Client: My target is a DUF1232 domain-containing protein from Bacteria candidate phyla: MPDKSRLQRQIEASLRRLIDRFTAYAATAQRPDHRELLAGTFVYLLDEDDLVPDQIPNIGYLDDLMLFLAVTPHLTEAGQANPVLSRAELEQELAFVEKHKAMLFTRVDPSIDRIRQKGREAVDRLADLCHQISERYSHLGREEP

The starting design is this 63-residue minibinder: SKSKIEEKIETLQDNSEFLEFMIEDLEEKYAKKPSEEIEKEIKYYKAKKKVIEEEIKVLKKMQ

The predicted pose of the binder on its target:
Amino acid sequence: MPDKSRLQRQIEASLRRLIDRFTAYAATAQRPDHRELLAGTFVYLLDEDDLVPDQIPNIGYLDDLMLFLAVTPHLTEAGQANPVLSRAELEQELAFVEKHKAMLFTRVDPSIDRIRQKGREAVDRLADLCHQISERYSHLGREEP
Amino acid sequence: SKSKIEEKIETLQDNSEFLEFMIEDLEEKYAKKPSEEIEKEIKYYKAKKKVIEEEIKVLKKMQ
């Protein structure tokens, strides 16, 4: 399986960036509402396959990317810098997923209220969730220098 | 412009090819380990691919 398509590599690179940015922010975030969103995002990612025995990597990765992008705007207030993506970066990633939207919106539930609810239940485990996310995606995009 | 339509067709063609590979991979996995979840995924992505192919046809007529 060494020959990934250009689209596969683009998806994996975007997802790697968001995982790195979200886990880095989770290590330092102090706002209770942000910590809840981060924890809920990670729980949702780890539990997304309750109904599917194995994750389908390329479609599942697009759904994972869209989840991160749906949460990102809620990690800031108006007029403040977003701690995980700049406005330009967010717009770039959203344009990327829009180009491929026919492959999205199958398995992603973008309900922020549901993410917050999962986060309230798990926020005390945020550091453990970060570790699990880092481990689950540890080989994503590692072939590039 | 025409370049915008051509760009959209190319993106949709990329998506259709990607879904075809995913469907083939899922069908192989289903043959090895049948499950209702995999069957549901196959049906869903086949429907998405069909919609994409119809959109490509419409856009090609606009050229």

How does it sit on the target?

Consultant: It has no reliable placement. All the structures and changes in binding we discuss come from computation, not experiment.

Client: The first trial makes two swaps in the binder, Asp14Trp in helix 1 and Lys48Tyr in helix 2. What happens?

Consultant: The predicted effect is negative. With or without these aromatic rings the placement is uncertain, so contacts cannot explain it. The start remains the best design so far.

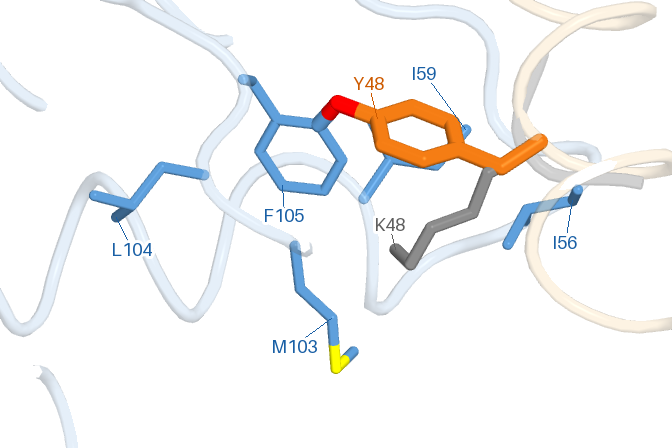
Lys48Tyr near target Met103 and Phe105, with the old binder laid onto the new pose, the old side chain gray, the new one orange and target residues blue. The close-ups each come from a single predicted structure, whose polar contacts are dashed; a bond that most other predictions lack is treated as absent in the text.

Client: What about Asn15His and Met22Ile, both in helix 1?

Consultant: Their predicted effect is positive, and both carry forward. The binder now has a defined position. His15 hydrogen-bonds to target His100 and rests against it and Met103, while Ile22 meets target Ile59. A polar ring and a greasy branched chain plausibly suit those partners, though either swap could be responsible.

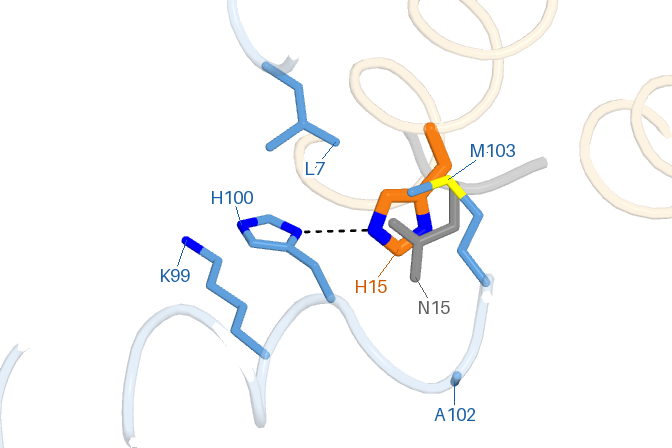
Asn15His beside target His100 and Met103.

Client: On that design, try Phe21Tyr and Asp25Leu.

Consultant: This pair has a positive predicted effect and joins the best design so far. Tyr21 keeps the old ring's contacts with target Pro2, Asp3, Lys4 and Gln8. Asp25 only grazed target Pro2, whereas Leu25 packs against it, probably a better match for proline's nonpolar ring. Binder Leu19 also picks up target Leu104.

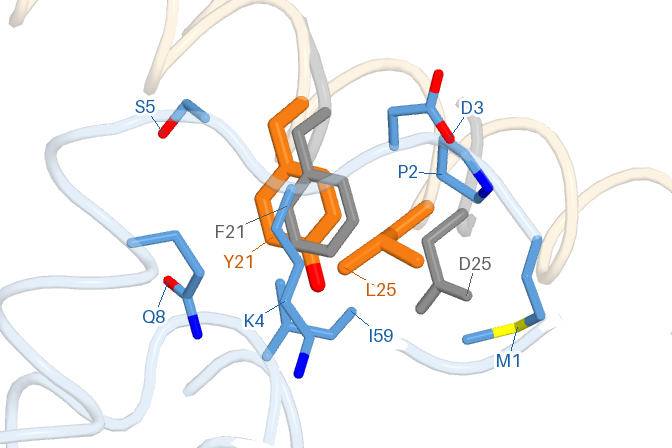
Phe21Tyr and Asp25Leu near target Pro2, Asp3, Lys4 and Gln8.

Client: And Tyr44Phe with Lys48Phe, in helix 2?

Consultant: The predicted effect is positive, so both stay. Tyr44 brushed target Thr106, and Phe44 has no lasting contact. Phe48 gives up lysine's hydrogen bond to the backbone of target Met103 but still packs against that residue. The binder shifts: its His15, Phe18 and Leu19 leave target Leu104, Phe18 and Leu19 gain Met103, and Leu19 also reaches Phe105. This hydrophobic regrouping may explain the gain.

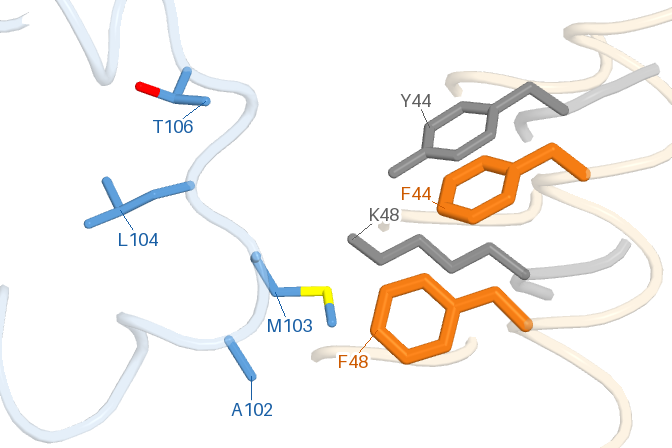
Lys48Phe and Tyr44Phe near target Met103, Leu104 and Thr106.

Client: How do Leu19Lys and Tyr21Thr compare?

Consultant: The predicted effect is strongly negative, and the placement becomes uncertain. Leu19 lay against target Met103 and Phe105, an unpromising spot for a charge. Tyr21 covered the target's N-terminal stretch and, in the best design so far, hydrogen-bonds to target Asn58. Threonine is probably too short for either job.

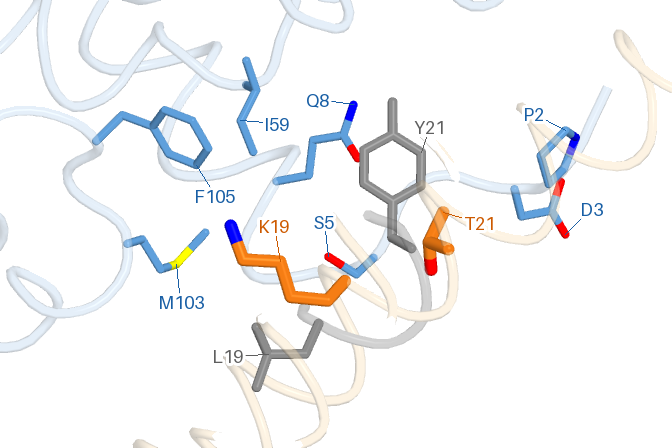
Tyr21Thr and Leu19Lys with target Pro2, Gln8, Met103 and Phe105.

Client: Suppose the swaps are Leu19Arg and Leu26Val.

Consultant: They have a large negative predicted effect. Arg19 hydrogen-bonds to the backbone of target Met103 but loses leucine's packing there and on Phe105. The shorter Val26 hardly reaches target Ile56, which Leu26 covered, and binder Tyr45 loses target Phe105. The new bond apparently cannot repay the lost nonpolar contact.

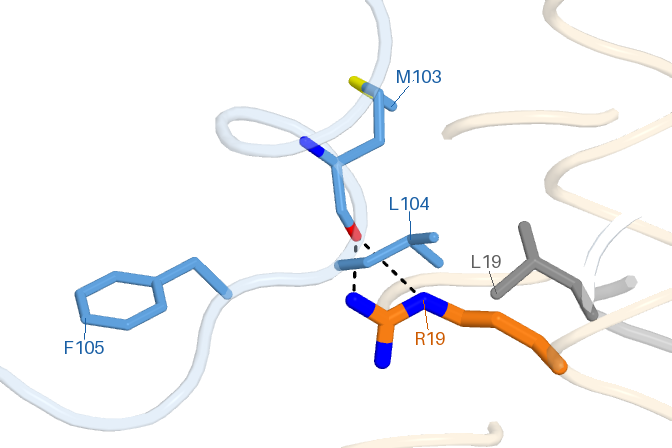
Leu19Arg beside target Met103, Leu104 and Phe105.

Client: What do Lys29Arg and Phe48Asp do?

Consultant: Together their predicted effect is sharply negative. Arg29 keeps target Ile56 and adds Pro53, but drops lysine's packing and backbone hydrogen bond at target Asp54. Asp48, small and charged, holds no steady contact where phenylalanine met target Met103. Either loss could matter.

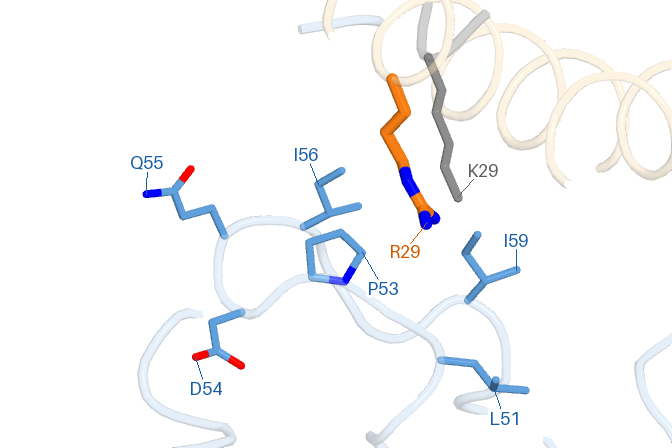
Lys29Arg near target Pro53, Asp54 and Ile56.

Client: Take Ile22Ser with Leu25Phe.

Consultant: Here the predicted effect is negative. Ser22 merely skims target Ile56 and Ile59, where isoleucine sat against Ile59. Phe25 trades leucine's target partners, Pro2 and Ile56, for Met1 and Pro57. Both swaps seem to loosen the hold on the target's isoleucines.

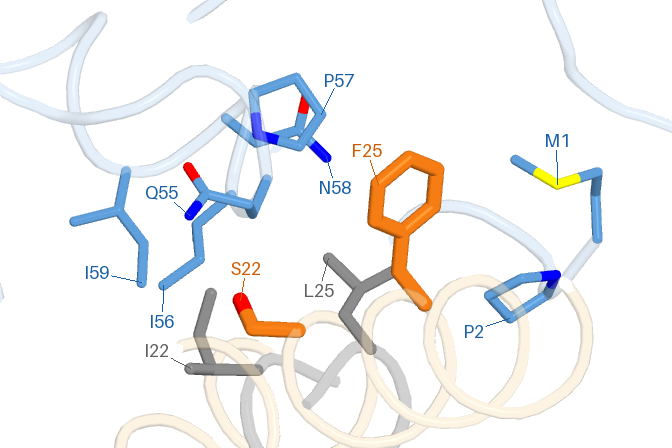
Leu25Phe and Ile22Ser near target Pro2, Ile56, Pro57 and Ile59.

Client: How about His15Tyr and Glu17Ser?

Consultant: The predicted effect is very negative, with no dependable pose. His15 supplied the hydrogen bond to target His100 and packing on His100 and Met103, while Glu17 leaned on target Ser5. The longer tyrosine may be unable to copy histidine's geometry, but this pair doesn't isolate that.

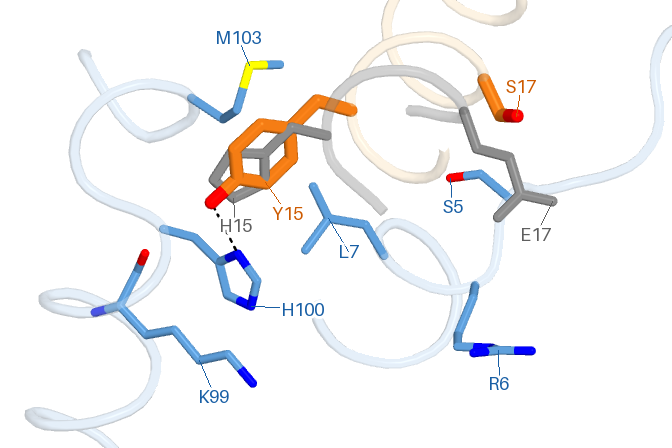
His15Tyr and Glu17Ser near target Ser5, His100 and Met103.

Client: What if Leu25Glu comes with Phe48Lys?

Consultant: That gives a strongly negative predicted effect. Glu25 scarcely contacts target Pro2 and Ile56, the nonpolar partners of leucine. Lys48 keeps the packing on target Met103 and restores the backbone hydrogen bond, yet binder Leu19 and Tyr45 both lose target Phe105. Again, a hydrogen bond seems a poor exchange for hydrophobic packing.

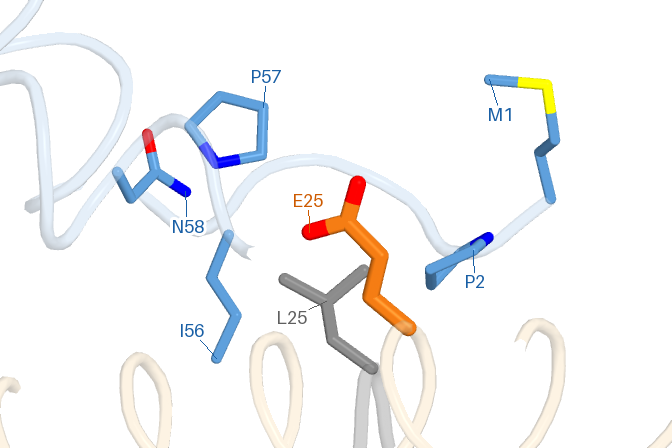
Leu25Glu between target Pro2 and Ile56.

Client: And Phe18Tyr with Tyr21Glu?

Consultant: Their predicted effect is heavily negative, leaving the binder without a trustworthy position. Phe18 nestled among target Leu7, Gln8, Ile11, Met103 and Phe105, a mostly greasy site that may resist a hydroxyl. Glu21 removes the ring that lay along target Pro2 to Lys4 and could put an acid near Asp3.

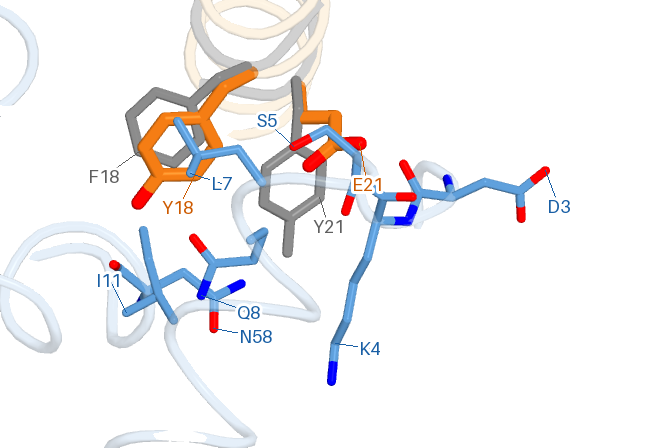
Phe18Tyr and Tyr21Glu near target Asp3, Leu7, Gln8 and Ile11, with the variant laid onto the earlier design's pose.

Client: Consider Phe18Thr and Leu19Gln.

Consultant: The predicted effect is large and negative, and no clear pose emerges. Both original side chains packed against target Met103 and Phe105. Making them polar, and shrinking one, probably dismantles the hydrophobic center of the interface.

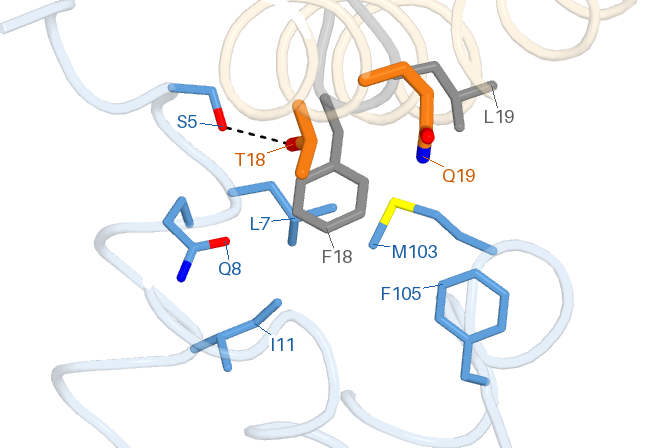
Phe18Thr and Leu19Gln near target Leu7, Ile11, Met103 and Phe105.

Client: What comes of Tyr21Ile and Ile22Leu?

Consultant: A negative predicted effect. Leu22 keeps target Ile59 and adds Phe105. Ile21, however, retains only target Pro2, giving up Asp3, Lys4, Gln8 and the hydrogen bond to Asn58, and binder Glu24 loses target Pro2. That suggests position 21 needs a broad ring, beyond simply being hydrophobic.

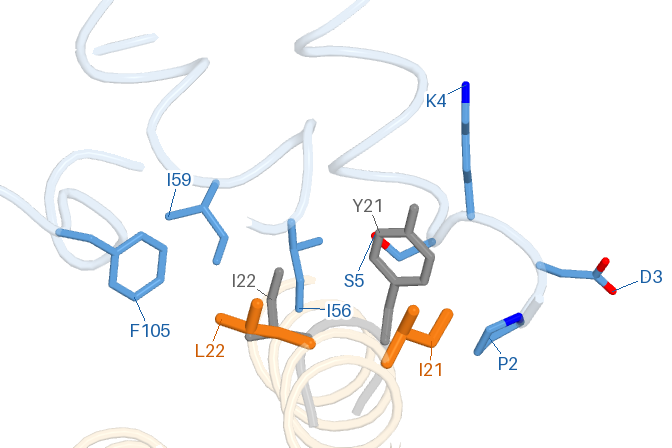
Tyr21Ile and Ile22Leu near target Pro2, Lys4, Ile59 and Phe105.

Client: Try Glu17Asp and, in helix 2, Glu53Asp.

Consultant: The predicted effect is essentially neutral, so the best design so far stands. Both swaps shorten a side chain while keeping its charge. Asp17 has only a faint contact with target Ser5, where glutamate packed, and position 53 has no stable partner either way.

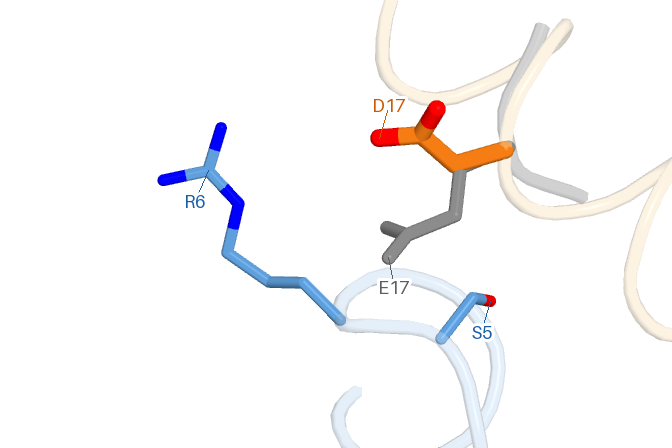
Glu17Asp beside target Ser5 and Arg6.

Client: How does Glu17His fare alongside Phe48Asn?

Consultant: The predicted effect is steeply negative. His17 only brushes target Ser5, and Asn48 grazes target Met103 and Leu104 instead of packing on Met103. The pose moves: binder Phe18 and Leu19 lose target Met103 and Phe105, respectively, and settle on Leu104, while binder Lys29 meets target Ile59. Phe48 may help hold the earlier arrangement.

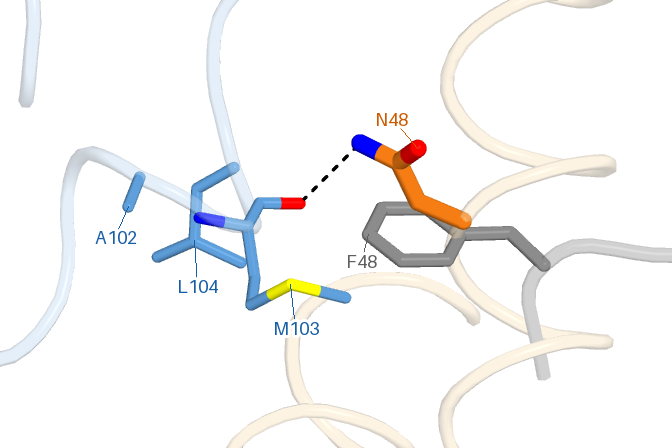
Phe48Asn near target Ala102, Met103 and Leu104.

Client: And Glu17Lys with Leu19Phe?

Consultant: For these the predicted effect is strongly negative. Lys17 loses most of the contact with target Ser5 and reverses the charge near target Arg6. Phe19 keeps target Met103 but loses Phe105. Repulsion or a poorly fitting ring could be the cause.

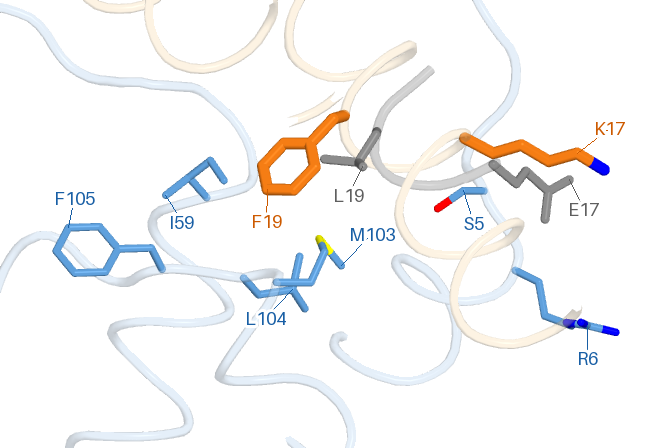
Leu19Phe and Glu17Lys near target Ser5, Arg6, Met103 and Phe105.

Client: What about Glu17Leu and Phe18Leu?

Consultant: They bring a large negative predicted effect. Leu17 removes the acid and hardly meets target Ser5. Leu18 keeps target Leu7, Gln8 and Met103 but no longer reaches Ile11 or Phe105, so it probably underfills the site that phenylalanine occupied.

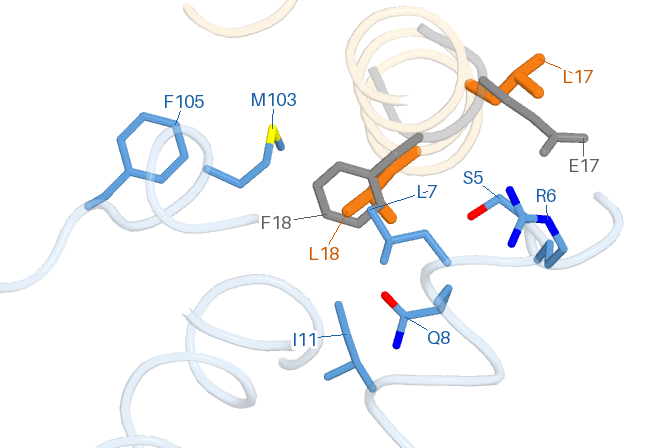
Phe18Leu and Glu17Leu near target Ser5, Leu7, Ile11 and Phe105.

Client: Now pair Glu17Asp with Glu37Lys in helix 2.

Consultant: The predicted effect is positive, making this the best design so far. Asp17 again just skims target Ser5. Lys37 lightly touches target Val52, where glutamate had no lasting contact, and binder Ile22 gains target Asn58. These small changes explain little. Since Glu17Asp was neutral with Glu53Asp, Lys37 may be contributing, perhaps by complementing the acidic target loop around Asp54, though no salt bridge appears.

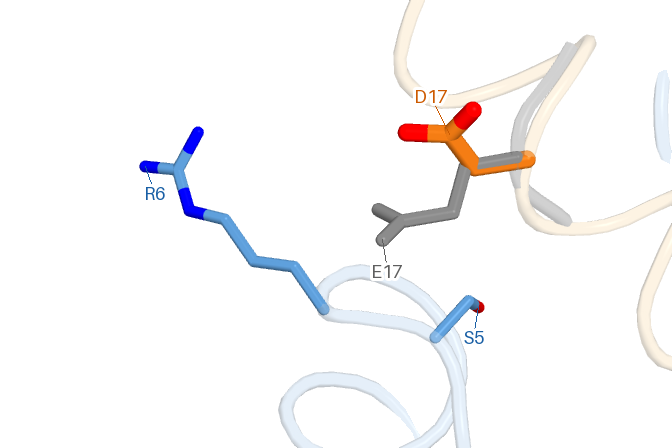
Glu17Asp next to target Ser5 and Arg6.

Client: From there, what do Thr11Ala and Glu28Phe do?

Consultant: Their predicted effect is strongly negative. Ala11 largely loses threonine's contact with target Lys99, and Phe28 lies on target Met1 instead of Pro2. Binder Leu25 loses target Asn58, Leu26 loses Ile56, and Lys29 loses its bond to the Asp54 backbone. The bulky ring may pry this end of the helix away.

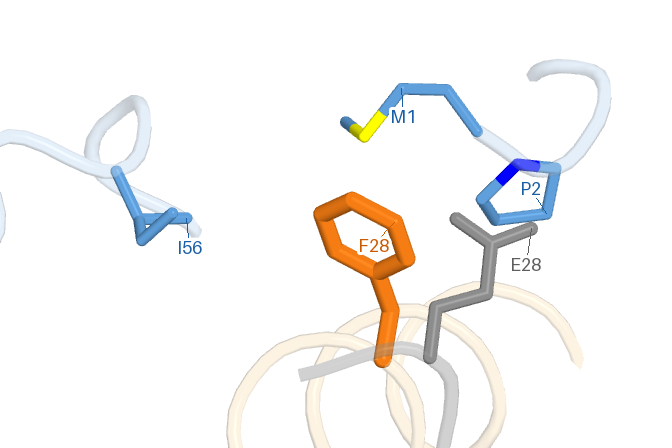
Glu28Phe near target Met1, Pro2 and Ile56.

Client: Which design is best overall?

Consultant: The one carrying Asn15His, Glu17Asp, Phe21Tyr, Met22Ile, Asp25Leu, Glu37Lys, Tyr44Phe and Lys48Phe. Its predicted binding is far better than the start's, with a confidently modelled interface: SKSKIEEKIETLQDHSDFLEYIIELLEEKYAKKPSEKIEKEIKFYKAFKKVIEEEIKVLKKMQ

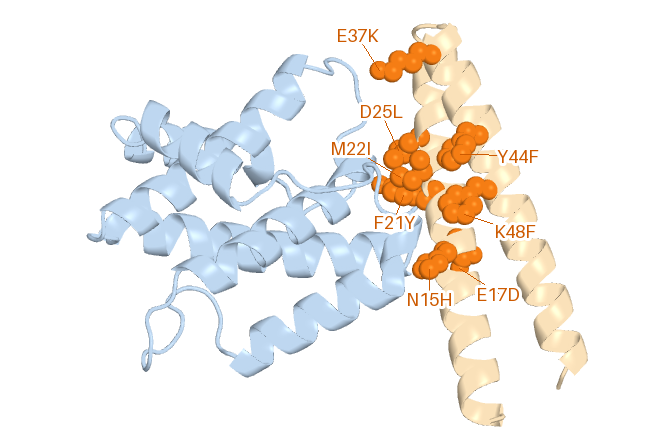
The whole final complex, with the target pale blue, the binder pale orange and side chains that differ from the start as orange spheres.

Client: So what does this target want from a binder?

Consultant: The predictions favor a largely hydrophobic face on helix 1, though paired swaps leave individual roles uncertain. Binder Phe18 fills the site formed by target Leu7, Gln8, Ile11 and Met103, with binder Leu19 and, from helix 2, Phe48 also covering Met103. Tyr21 lays a broad ring along the target's N-terminal stretch and hydrogen-bonds to Asn58. Aliphatic side chains at binder positions 22, 25 and 26 meet target Ile59, Pro2 and Ile56.

Around that face, they favor specific polar pairings: binder His15 with target His100, Asp14 in a salt bridge with target Arg6, Lys29 with the target Asp54 backbone, and Thr11 against target Lys99. An acid at position 17, long or short, looks safest.

They disfavor charged or small polar residues on the hydrophobic face, even where a backbone hydrogen bond is gained, and giving up the rings at 18, 21 or 48. Extra bulk is no sure remedy, since every variant with phenylalanine at 19, 25 or 28 is predicted to bind less well.